Q: The target is a bacterial SRPBCC family protein with this sequence: MRLTAAIDIAAPAEIVWRCIDEPEQIVRWVEGAVEHRYLGPRDPAHPVGQKFVQRLKQGSKVSVFEGTLIAFERLRHFAFVIPSPAYSSEAHFRLSAQGPERTHVDYAIDVTLHTGKAKIAAALLRVPLGFFVKKQMRRLEALALSLHGAGA

The starting minibinder is: SDELEKLAEAVERFLEALLKNGDPDEDVVEQLFYKQIPIAIKLAQSDDDDEDEDEEIREDLRELLRKMREYSEASGESSDALEEFLEEFLEEN

This is the structural model for those sequences.
């Protein structure tokens, strides 16, 4: 199952990149995120393979996800995979600077379902997840605009 | 089962029609999605051999369809074809 969204943000690509890469920014726009933490030292020469943990609050429960960077082309392409028991996801952010203060973002997520009822569950998830992906892109935009306006 | 697949498909088709043909209240749509996602996760995690869990999921989907129908009727955002589809499906299930 593949879901996509695109958005134009009136901010420099450097600021949009910070929103996607920096733990302190990620928890501000990813709905329900209470922690995002890279595991171990980051290697600027070999950024792909970097692991991270994200904690998401869902009502009274906190879910913990581990992800791995699979693409890291600064200001151009940021991607990761998150495995889970029920499904796994592969998320891609592709940035294109449209000018010094304008960035186009293409977001794509591929979801692989691991259960024998995967077809049925995918039918129930497609529309709601499409809605929430678009909502998260608007939240990314709002944070990027806030950082840019504050003299980031 | 075959009924579980039909119920899930009915939910998907209703939402597609609602979003395509209407201008629904975003808060109501979001509330429907918050009810739908847990059902989908439960289904994705369920064993093929757990009939009690399957019956729970079928009943959860029937309740979700009834709420969707109530919204459609109250808002006036349904079409004749959508209402006919829901009526037939709810009467049979």
């Amino acid at each position: 199952m593949r879901l996509t969204a695109a958005i134009d943000i009136a901010a420099p690509a450097e600021i949009v990149w910070r929103c996607i890469d920096e733990p302190e920014q990620i928890v501000r726009w990813v709905e329900g995120a209470v922690e995002h933490r890279y595991l171990g030292p980051r290697d600027p020469a070999h950024p792909v393979g970097q692991k991270f943990v994200q904690r998401l609050k869902q009502g009274s429960k906190v879910s913990v996800f581990e992800g791995t960077l699979i693409a890291f082309e600064r200001l151009r392409h940021f991607a990761f995979v998150i495995p889970s028991p029920a499904y796994s996801s592969e998320a891609h952010f592709r940035l294109s600077a449209q000018g010094p203060e304008r960035t186009h973002v293409d977001y794509a997520i591929d979801v692989t379902l691991h259960t024998g009822k995967a077809k049925i569950a995918a039918a129930l998830l497609r529309v709601p997840l499409g809605f929430f992906v678009k909502k998260q892109m608007r939240r990314l935009e709002a944070l990027a605009l806030s950082l840019h306006g504050a003299g980031a | 089962s075959d009924e579980l697949e039909k119920l899930a498909e009915a939910v998907e088709r209703f939402l597609e029609a609602l979003l395509k043909n209407g201008d629904p209240d975003e808060d109501v749509v979001e509330q429907l999605f918050y009810k739908q996602i847990p059902i989908a996760i439960k289904l994705a995690q369920s064993d093929d051999d757990d009939e009690d869990e399957d019956e729970e999921i079928r009943e959860d989907l029937r309740e979700l369809l009834r709420k969707m129908r109530e919204y459609s009727e109250a808002s006036g955002e349904s079409s004749d074809a959508l209402e006919e589809f829901l009526e037939e499906f709810l009467e049979e299930n």

A: Every outcome here is a prediction, drawn from complexes of target and binder that are themselves modeled rather than measured.

Q: With the starting design as the reference, what does the binder edit Ala44→Leu in helix 2 do?

A: Predicted binding is far weaker. Ala44 makes a backbone hydrogen bond to target Thr115, but the variant cannot be placed reliably on the target, so there are no new contacts to explain the loss.

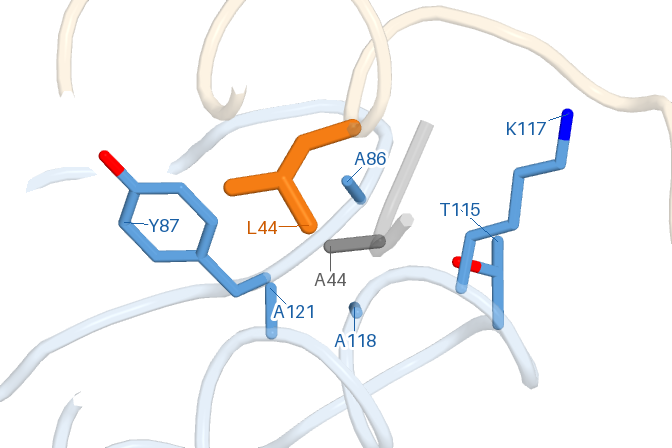
Ala44→Leu is shown near target Tyr87, Thr115 and Ala121, with the old side chain gray, the new one orange and target residues blue. Each close-up shows one of several predicted models, with close polar atoms joined by dashes; the discussion ignores those that don't recur across predictions.

Q: What about Asp47→Phe, in the loop after helix 2?

A: Computed binding goes down sharply. Asp47 has a backbone hydrogen bond to target Lys117, and with phenylalanine no dependable binding arrangement emerges. A large hydrophobic ring may suit this acidic loop poorly.

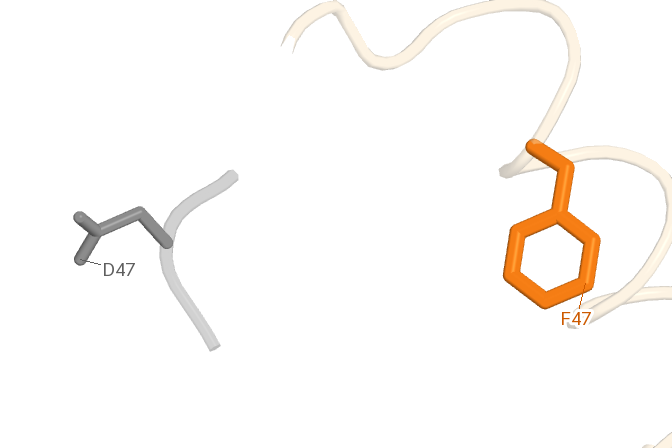
Asp47→Phe is overlaid on the reference pose, with no target residue near enough to draw.

Q: And Gln36→Met, in helix 2?

A: Predicted binding is essentially unchanged, so the reference stays. Methionine still rests against target Pro128 but gives up glutamine's hydrogen bond to the backbone of target Leu124, which suggests that bond is dispensable.

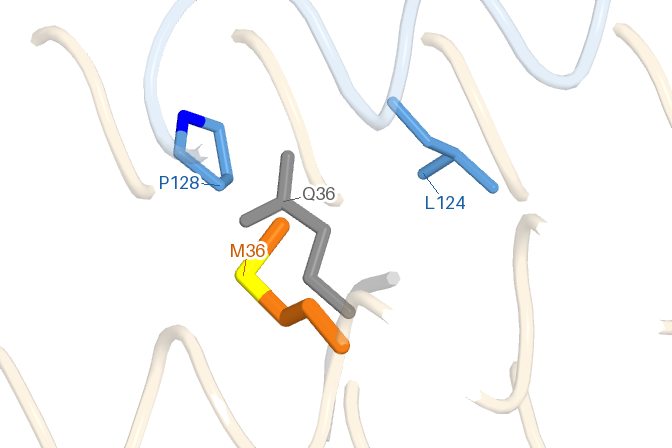
Gln36→Met is shown beside target Leu124 and Pro128.

Q: The next step combines Glu5→Arg in helix 1, Phe33→Pro in helix 2 and Asp48→Lys in the loop. How does it fare?

A: It is much less likely to bind, by the model. In the reference, Glu5 touches target Ile120, Phe33 lies on target Val127, Pro128, Phe131 and Phe132, and Asp48 grazes target Gly116 and Lys117. The variant's placement is uncertain. Proline could disrupt the helix, but the edits cannot be judged separately.

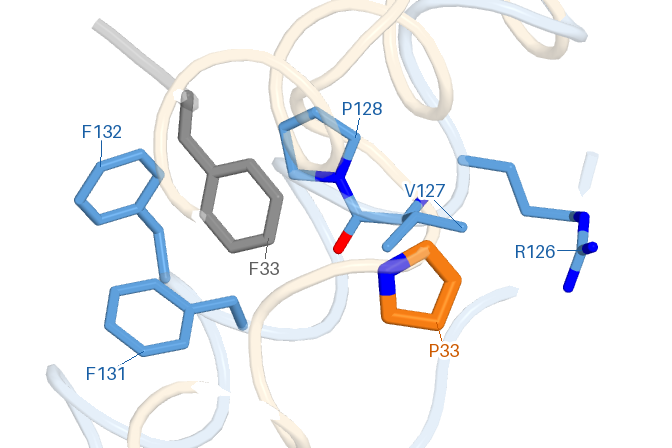
Phe33→Pro is overlaid on the reference pose near target Val127, Pro128, Phe131 and Phe132.

Q: What happens with Tyr34→Arg, in helix 2?

A: Predicted binding is stronger, and this becomes the reference. Arginine keeps tyrosine's contact with target Phe132 and adds a salt bridge to target Glu31. That pairing plausibly outweighs the nearby positive charge of target Lys135 and the loss of binder Asp47's hydrogen bond.

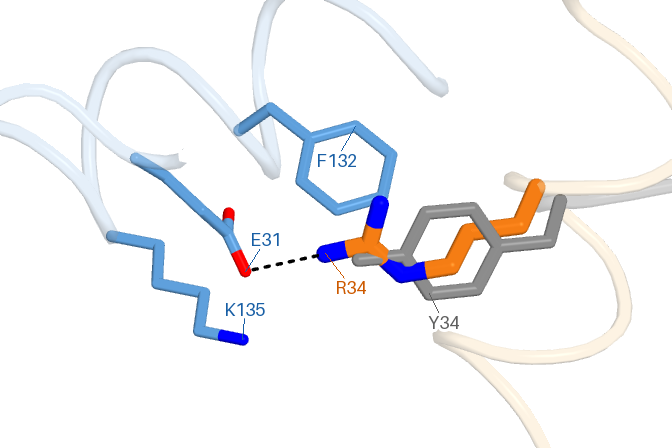
Tyr34→Arg is shown with target Glu31, Phe132 and Lys135.

Q: How about Phe33→Trp, Arg34→Met and Ala40→Leu, all in helix 2?

A: Computed binding goes down a long way. Trp33 touches target Leu125 and Pro128 but leaves target Val127, Phe131 and Phe132. Met34 loses the salt bridge and holds no lasting contact, while Leu40 adds target Ala121. The losses at either 33 or 34 could be responsible.

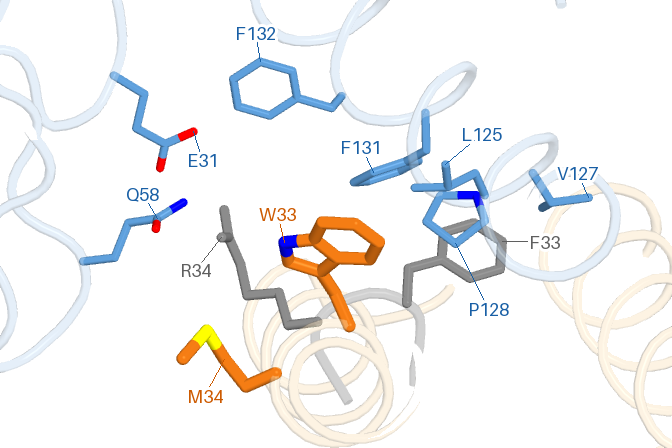
Phe33→Trp and Arg34→Met are shown near target Glu31, Leu125, Pro128 and Phe132.

Q: And Phe33→Thr with Asp54→Glu, in helix 3?

A: Predicted binding is greatly reduced. Glu54 preserves the salt bridge to target Lys117, whereas the small, polar Thr33 reaches only target Pro128. Binder Glu26 also loses target Phe131 and Arg138. Thinner packing around position 33 seems the likelier cause, though it is not isolated.

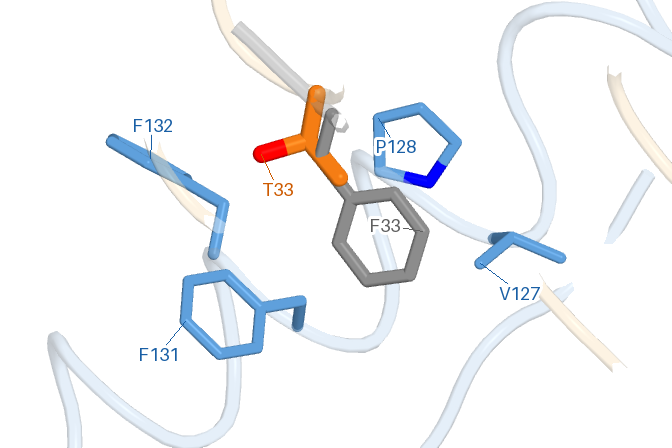
Phe33→Thr is shown with target Val127, Pro128, Phe131 and Phe132.

Q: What comes of Glu16→Ile in helix 1, with Glu30→Lys and Phe33→Tyr in helix 2?

A: By the model, this design is far less likely to bind. Ile16 gives up a salt bridge to target Arg126. Lys30 gives up one to target Lys135, whose charge it now shares, and settles against nothing. Tyr33 retains only target Pro128 and Phe131, and binder Arg34 loses its salt bridge too. Any of these may contribute.

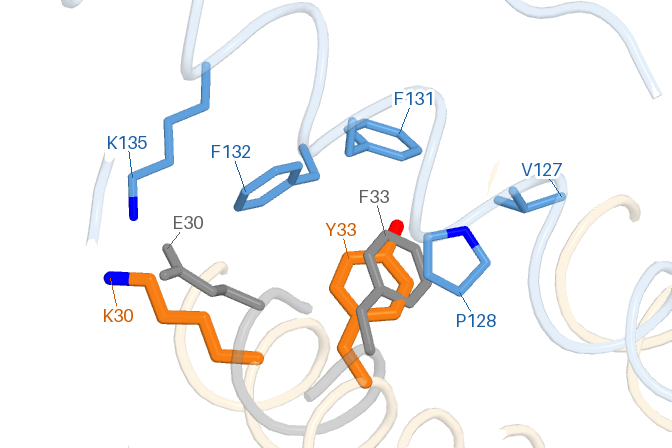
Phe33→Tyr and Glu30→Lys are shown near target Pro128, Phe131, Phe132 and Lys135.

Q: What does Phe33→Tyr do alone?

A: Predicted binding is much weaker. Tyrosine keeps target Pro128 and Phe132 but loses target Val127 and Phe131, and binder Glu26 and Glu30 lose their packing on the target's aromatic rings. The only addition is a hydroxyl, so this hydrophobic patch appears sensitive to extra polarity or length.

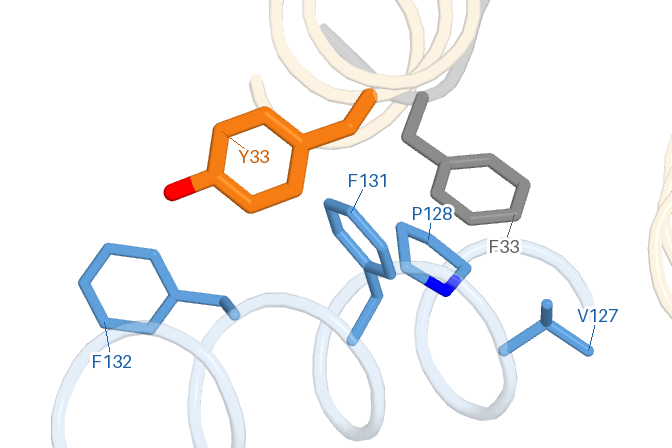
Phe33→Tyr is shown with target Val127, Pro128, Phe131 and Phe132.

Q: The next step pairs Asp48→Glu in the loop with Leu61→Val in helix 3. What is the result?

A: Computed binding goes up, and both edits enter the reference. The longer Glu48 rests against target Lys117, which aspartate only grazed, while the shorter Val61 eases away from target Leu124. Binder Glu5 also gains a salt bridge to target Lys119. Neither edit can be credited alone.

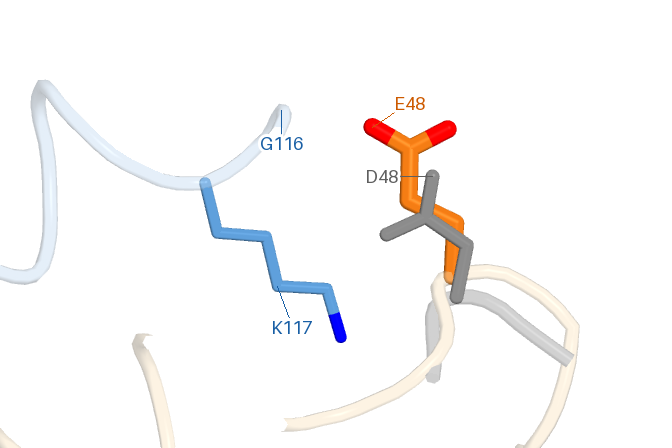
Asp48→Glu is shown beside target Gly116 and Lys117.

Q: What about Gln36→Met, Ala40→Gly and Leu43→Ala, along helix 2?

A: Predicted binding is improved, and all three are carried forward. Met36 trades its hydrogen bond for packing on target Leu124, while Gly40 only skims target Leu124 and Leu125, where alanine was seated. Ala43 keeps target Ile120 and Ala121 and gains a hydrogen bond between its backbone and that of target Lys117. Binder Ile37 also reaches target Leu129. Smaller side chains may let the helix settle closer, but their individual shares are unknown.

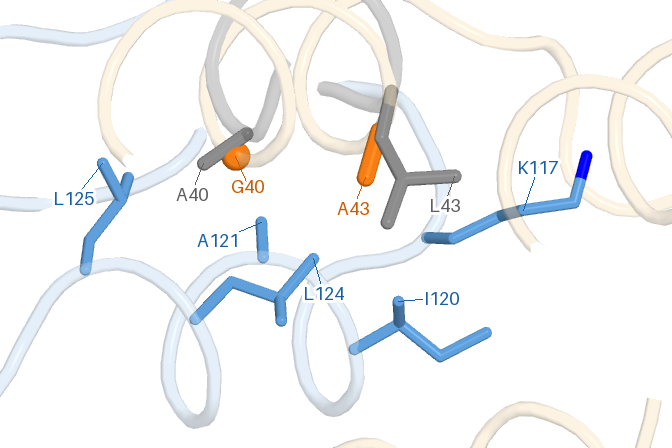
Leu43→Ala and Ala40→Gly are shown with target Lys117, Ile120, Ala121, Leu124 and Leu125.

Q: How does Phe33→Met compare with that reference?

A: It is about as likely to bind, by the model, and is not kept. Methionine covers target Val127, Pro128, Phe131 and Phe132 as phenylalanine does, although binder Glu26 loses its contacts. Nonpolar coverage of the whole patch seems to matter more than an aromatic ring.

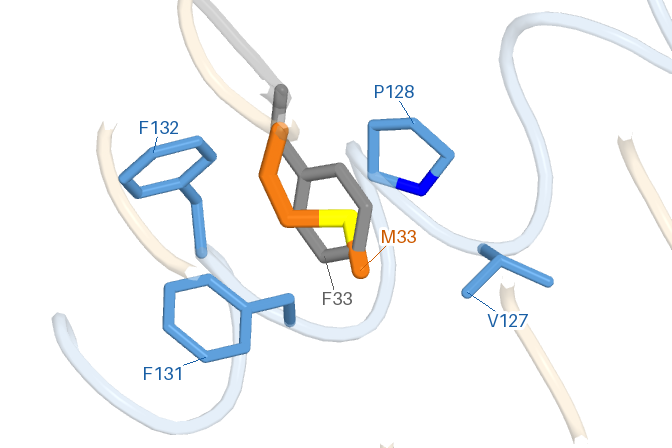
Phe33→Met is shown with target Val127, Pro128, Phe131 and Phe132.

Q: And Leu15→Ala in helix 1, together with Ala44→Leu?

A: Computed binding holds roughly level, so the reference stays. Ala15 still touches target Val127. Leu44 keeps the bond to target Thr115, adds a backbone bond to target Gly116, and meets target Tyr87, Leu113 and Ala121. These additions bring no net gain, but the contrast with the first step suggests that leucine's effect depends on the surrounding sequence.

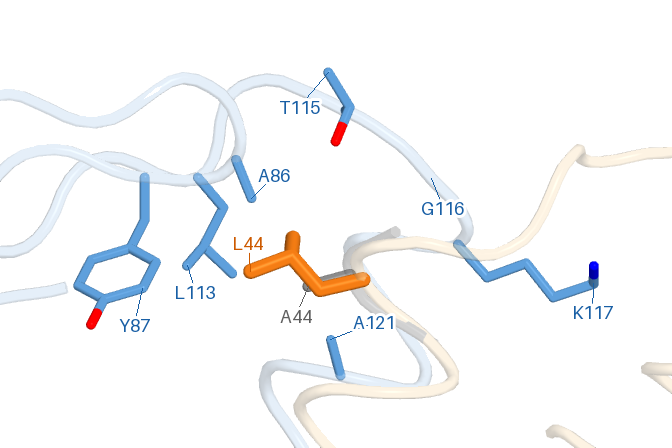
Ala44→Leu is shown near target Tyr87, Leu113, Thr115, Gly116 and Ala121.

Q: What about Phe33→Trp with Ser46→Pro, in the loop?

A: Predicted binding is sharply reduced. Trp33 loses target Phe132. Pro46, lacking both a hydroxyl and a backbone NH, gives up serine's hydrogen bonds to target Lys117 and touches target Ala86 instead. Binder Glu12 also loses its salt bridge to target Arg126. Either edit could be costly.

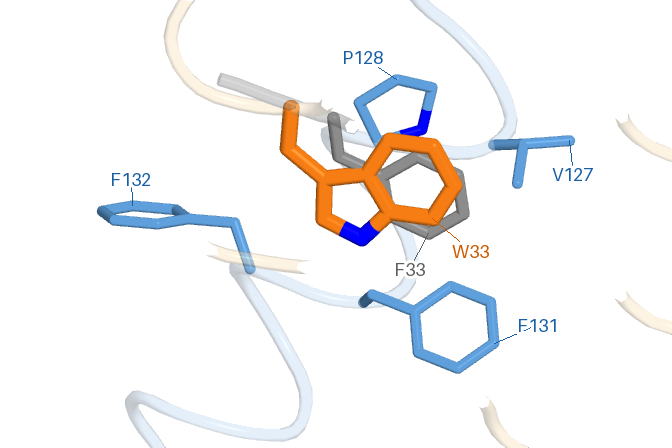
Phe33→Trp is shown with target Val127, Pro128, Phe131 and Phe132.

Q: What does Glu5→Leu do, in helix 1?

A: It leaves predicted binding about unchanged and is not adopted. Leucine loses the salt bridge to target Lys119 but still lies against that residue and adds target Ile120, so packing may compensate for the lost charge pair.

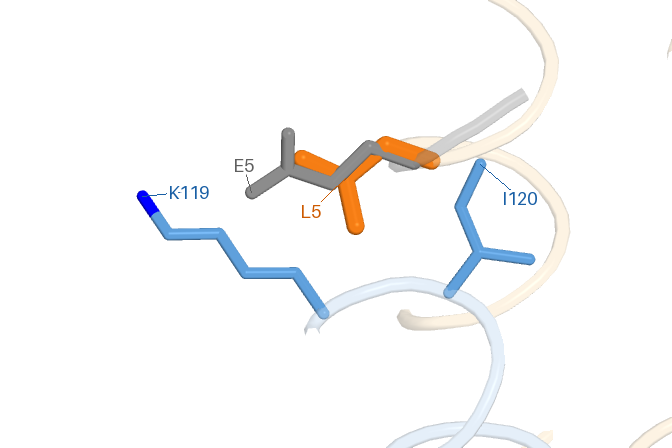
Edit Glu5→Leu is shown beside target Lys119 and Ile120.

Q: How do Phe33→Tyr, Ala44→Met and the loop edit Asp50→Phe fare together?

A: Computed binding goes down steeply. Tyr33 loses target Val127. Met44 trades the bond to target Thr115 for packing around target Tyr87 and Leu113, and Phe50 trades a backbone bond to target Lys117 for packing there and nearby. The binder also shifts on the target. Tyrosine was damaging alone, but the other edits may contribute.

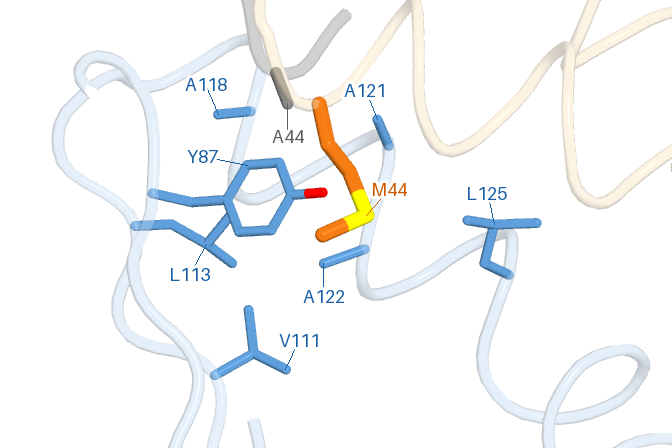
Ala44→Met is shown near target Tyr87, Leu113, Ala121, Ala122 and Leu125.

Q: And Leu4→Ile and Leu19→Phe in helix 1, with Ile39→Thr in helix 2?

A: The model makes this design much less likely to bind. Ile4 keeps target Ile120, Phe19 loses a faint touch on target Val127, and Thr39 sits more firmly on target Leu124. Binder Ala8 loses target Leu124, and binder Glu16 loses target Val127. These modest changes do not readily explain so large a drop.

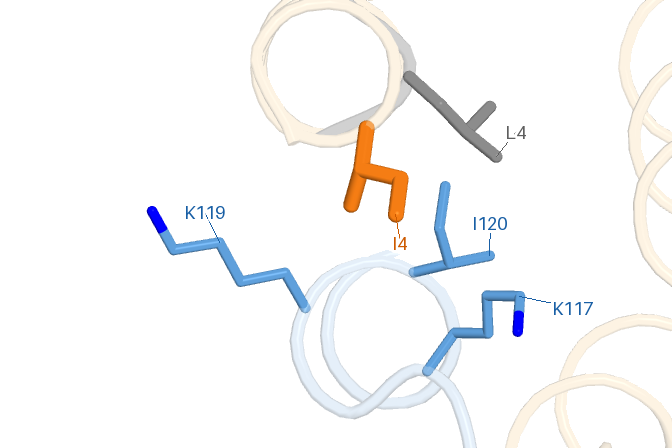
Leu4→Ile is shown with target Lys117, Lys119 and Ile120.

Q: Which design is best overall?

A: It is the reference carrying Tyr34→Arg, Gln36→Met, Ala40→Gly, Leu43→Ala, Asp48→Glu and Leu61→Val. Its predicted binding is far stronger than the starting design's, and its interface is modeled with confidence.

Its sequence is: SDELEKLAEAVERFLEALLKNGDPDEDVVEQLFRKMIPIGIKAAQSDEDDEDEDEEIREDVRELLRKMREYSEASGESSDALEEFLEEFLEEN

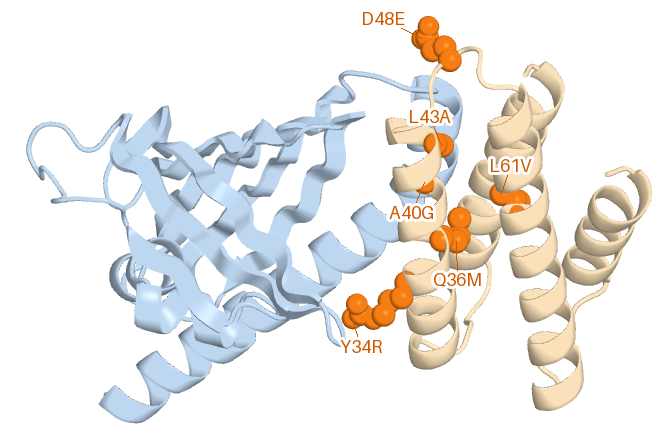
The whole final complex shows the target in pale blue and the binder in pale orange, with side chains that differ from the start as orange spheres.

Q: What does this target want from a binder?

A: The predictions favor nonpolar cover along the target's helical stretch from Ile120 to Phe132. Binder position 33 is central, with phenylalanine or methionine spanning target Val127, Pro128, Phe131 and Phe132. Binder Met36 and Ile37 extend that surface, as do Leu4, Ala8 and Leu15. Small residues at 40 and 43 are favored together with Met36, and Glu48 together with Val61.

Around this core, the predictions favor complementary charges. Binder Arg34 facing target Glu31 has the clearest support. The best design also pairs binder Glu12, Glu26, Glu30 and Asp54 with target Arg126, Arg138, Lys135 and Lys117 respectively, and its polar loop holds target Lys117 through hydrogen bonds from Ser46, Asp47 and Asp50. Binder position 5 accepts either glutamate or leucine.

The predictions argue against tyrosine at 33 and phenylalanine at 47. Tryptophan, threonine or proline at 33, lysine at 30 and proline at 46 also look unfavorable, though they appear only alongside other edits. Bulk at 44 is risky and depends on context, and extra contacts alone do not ensure stronger predicted binding.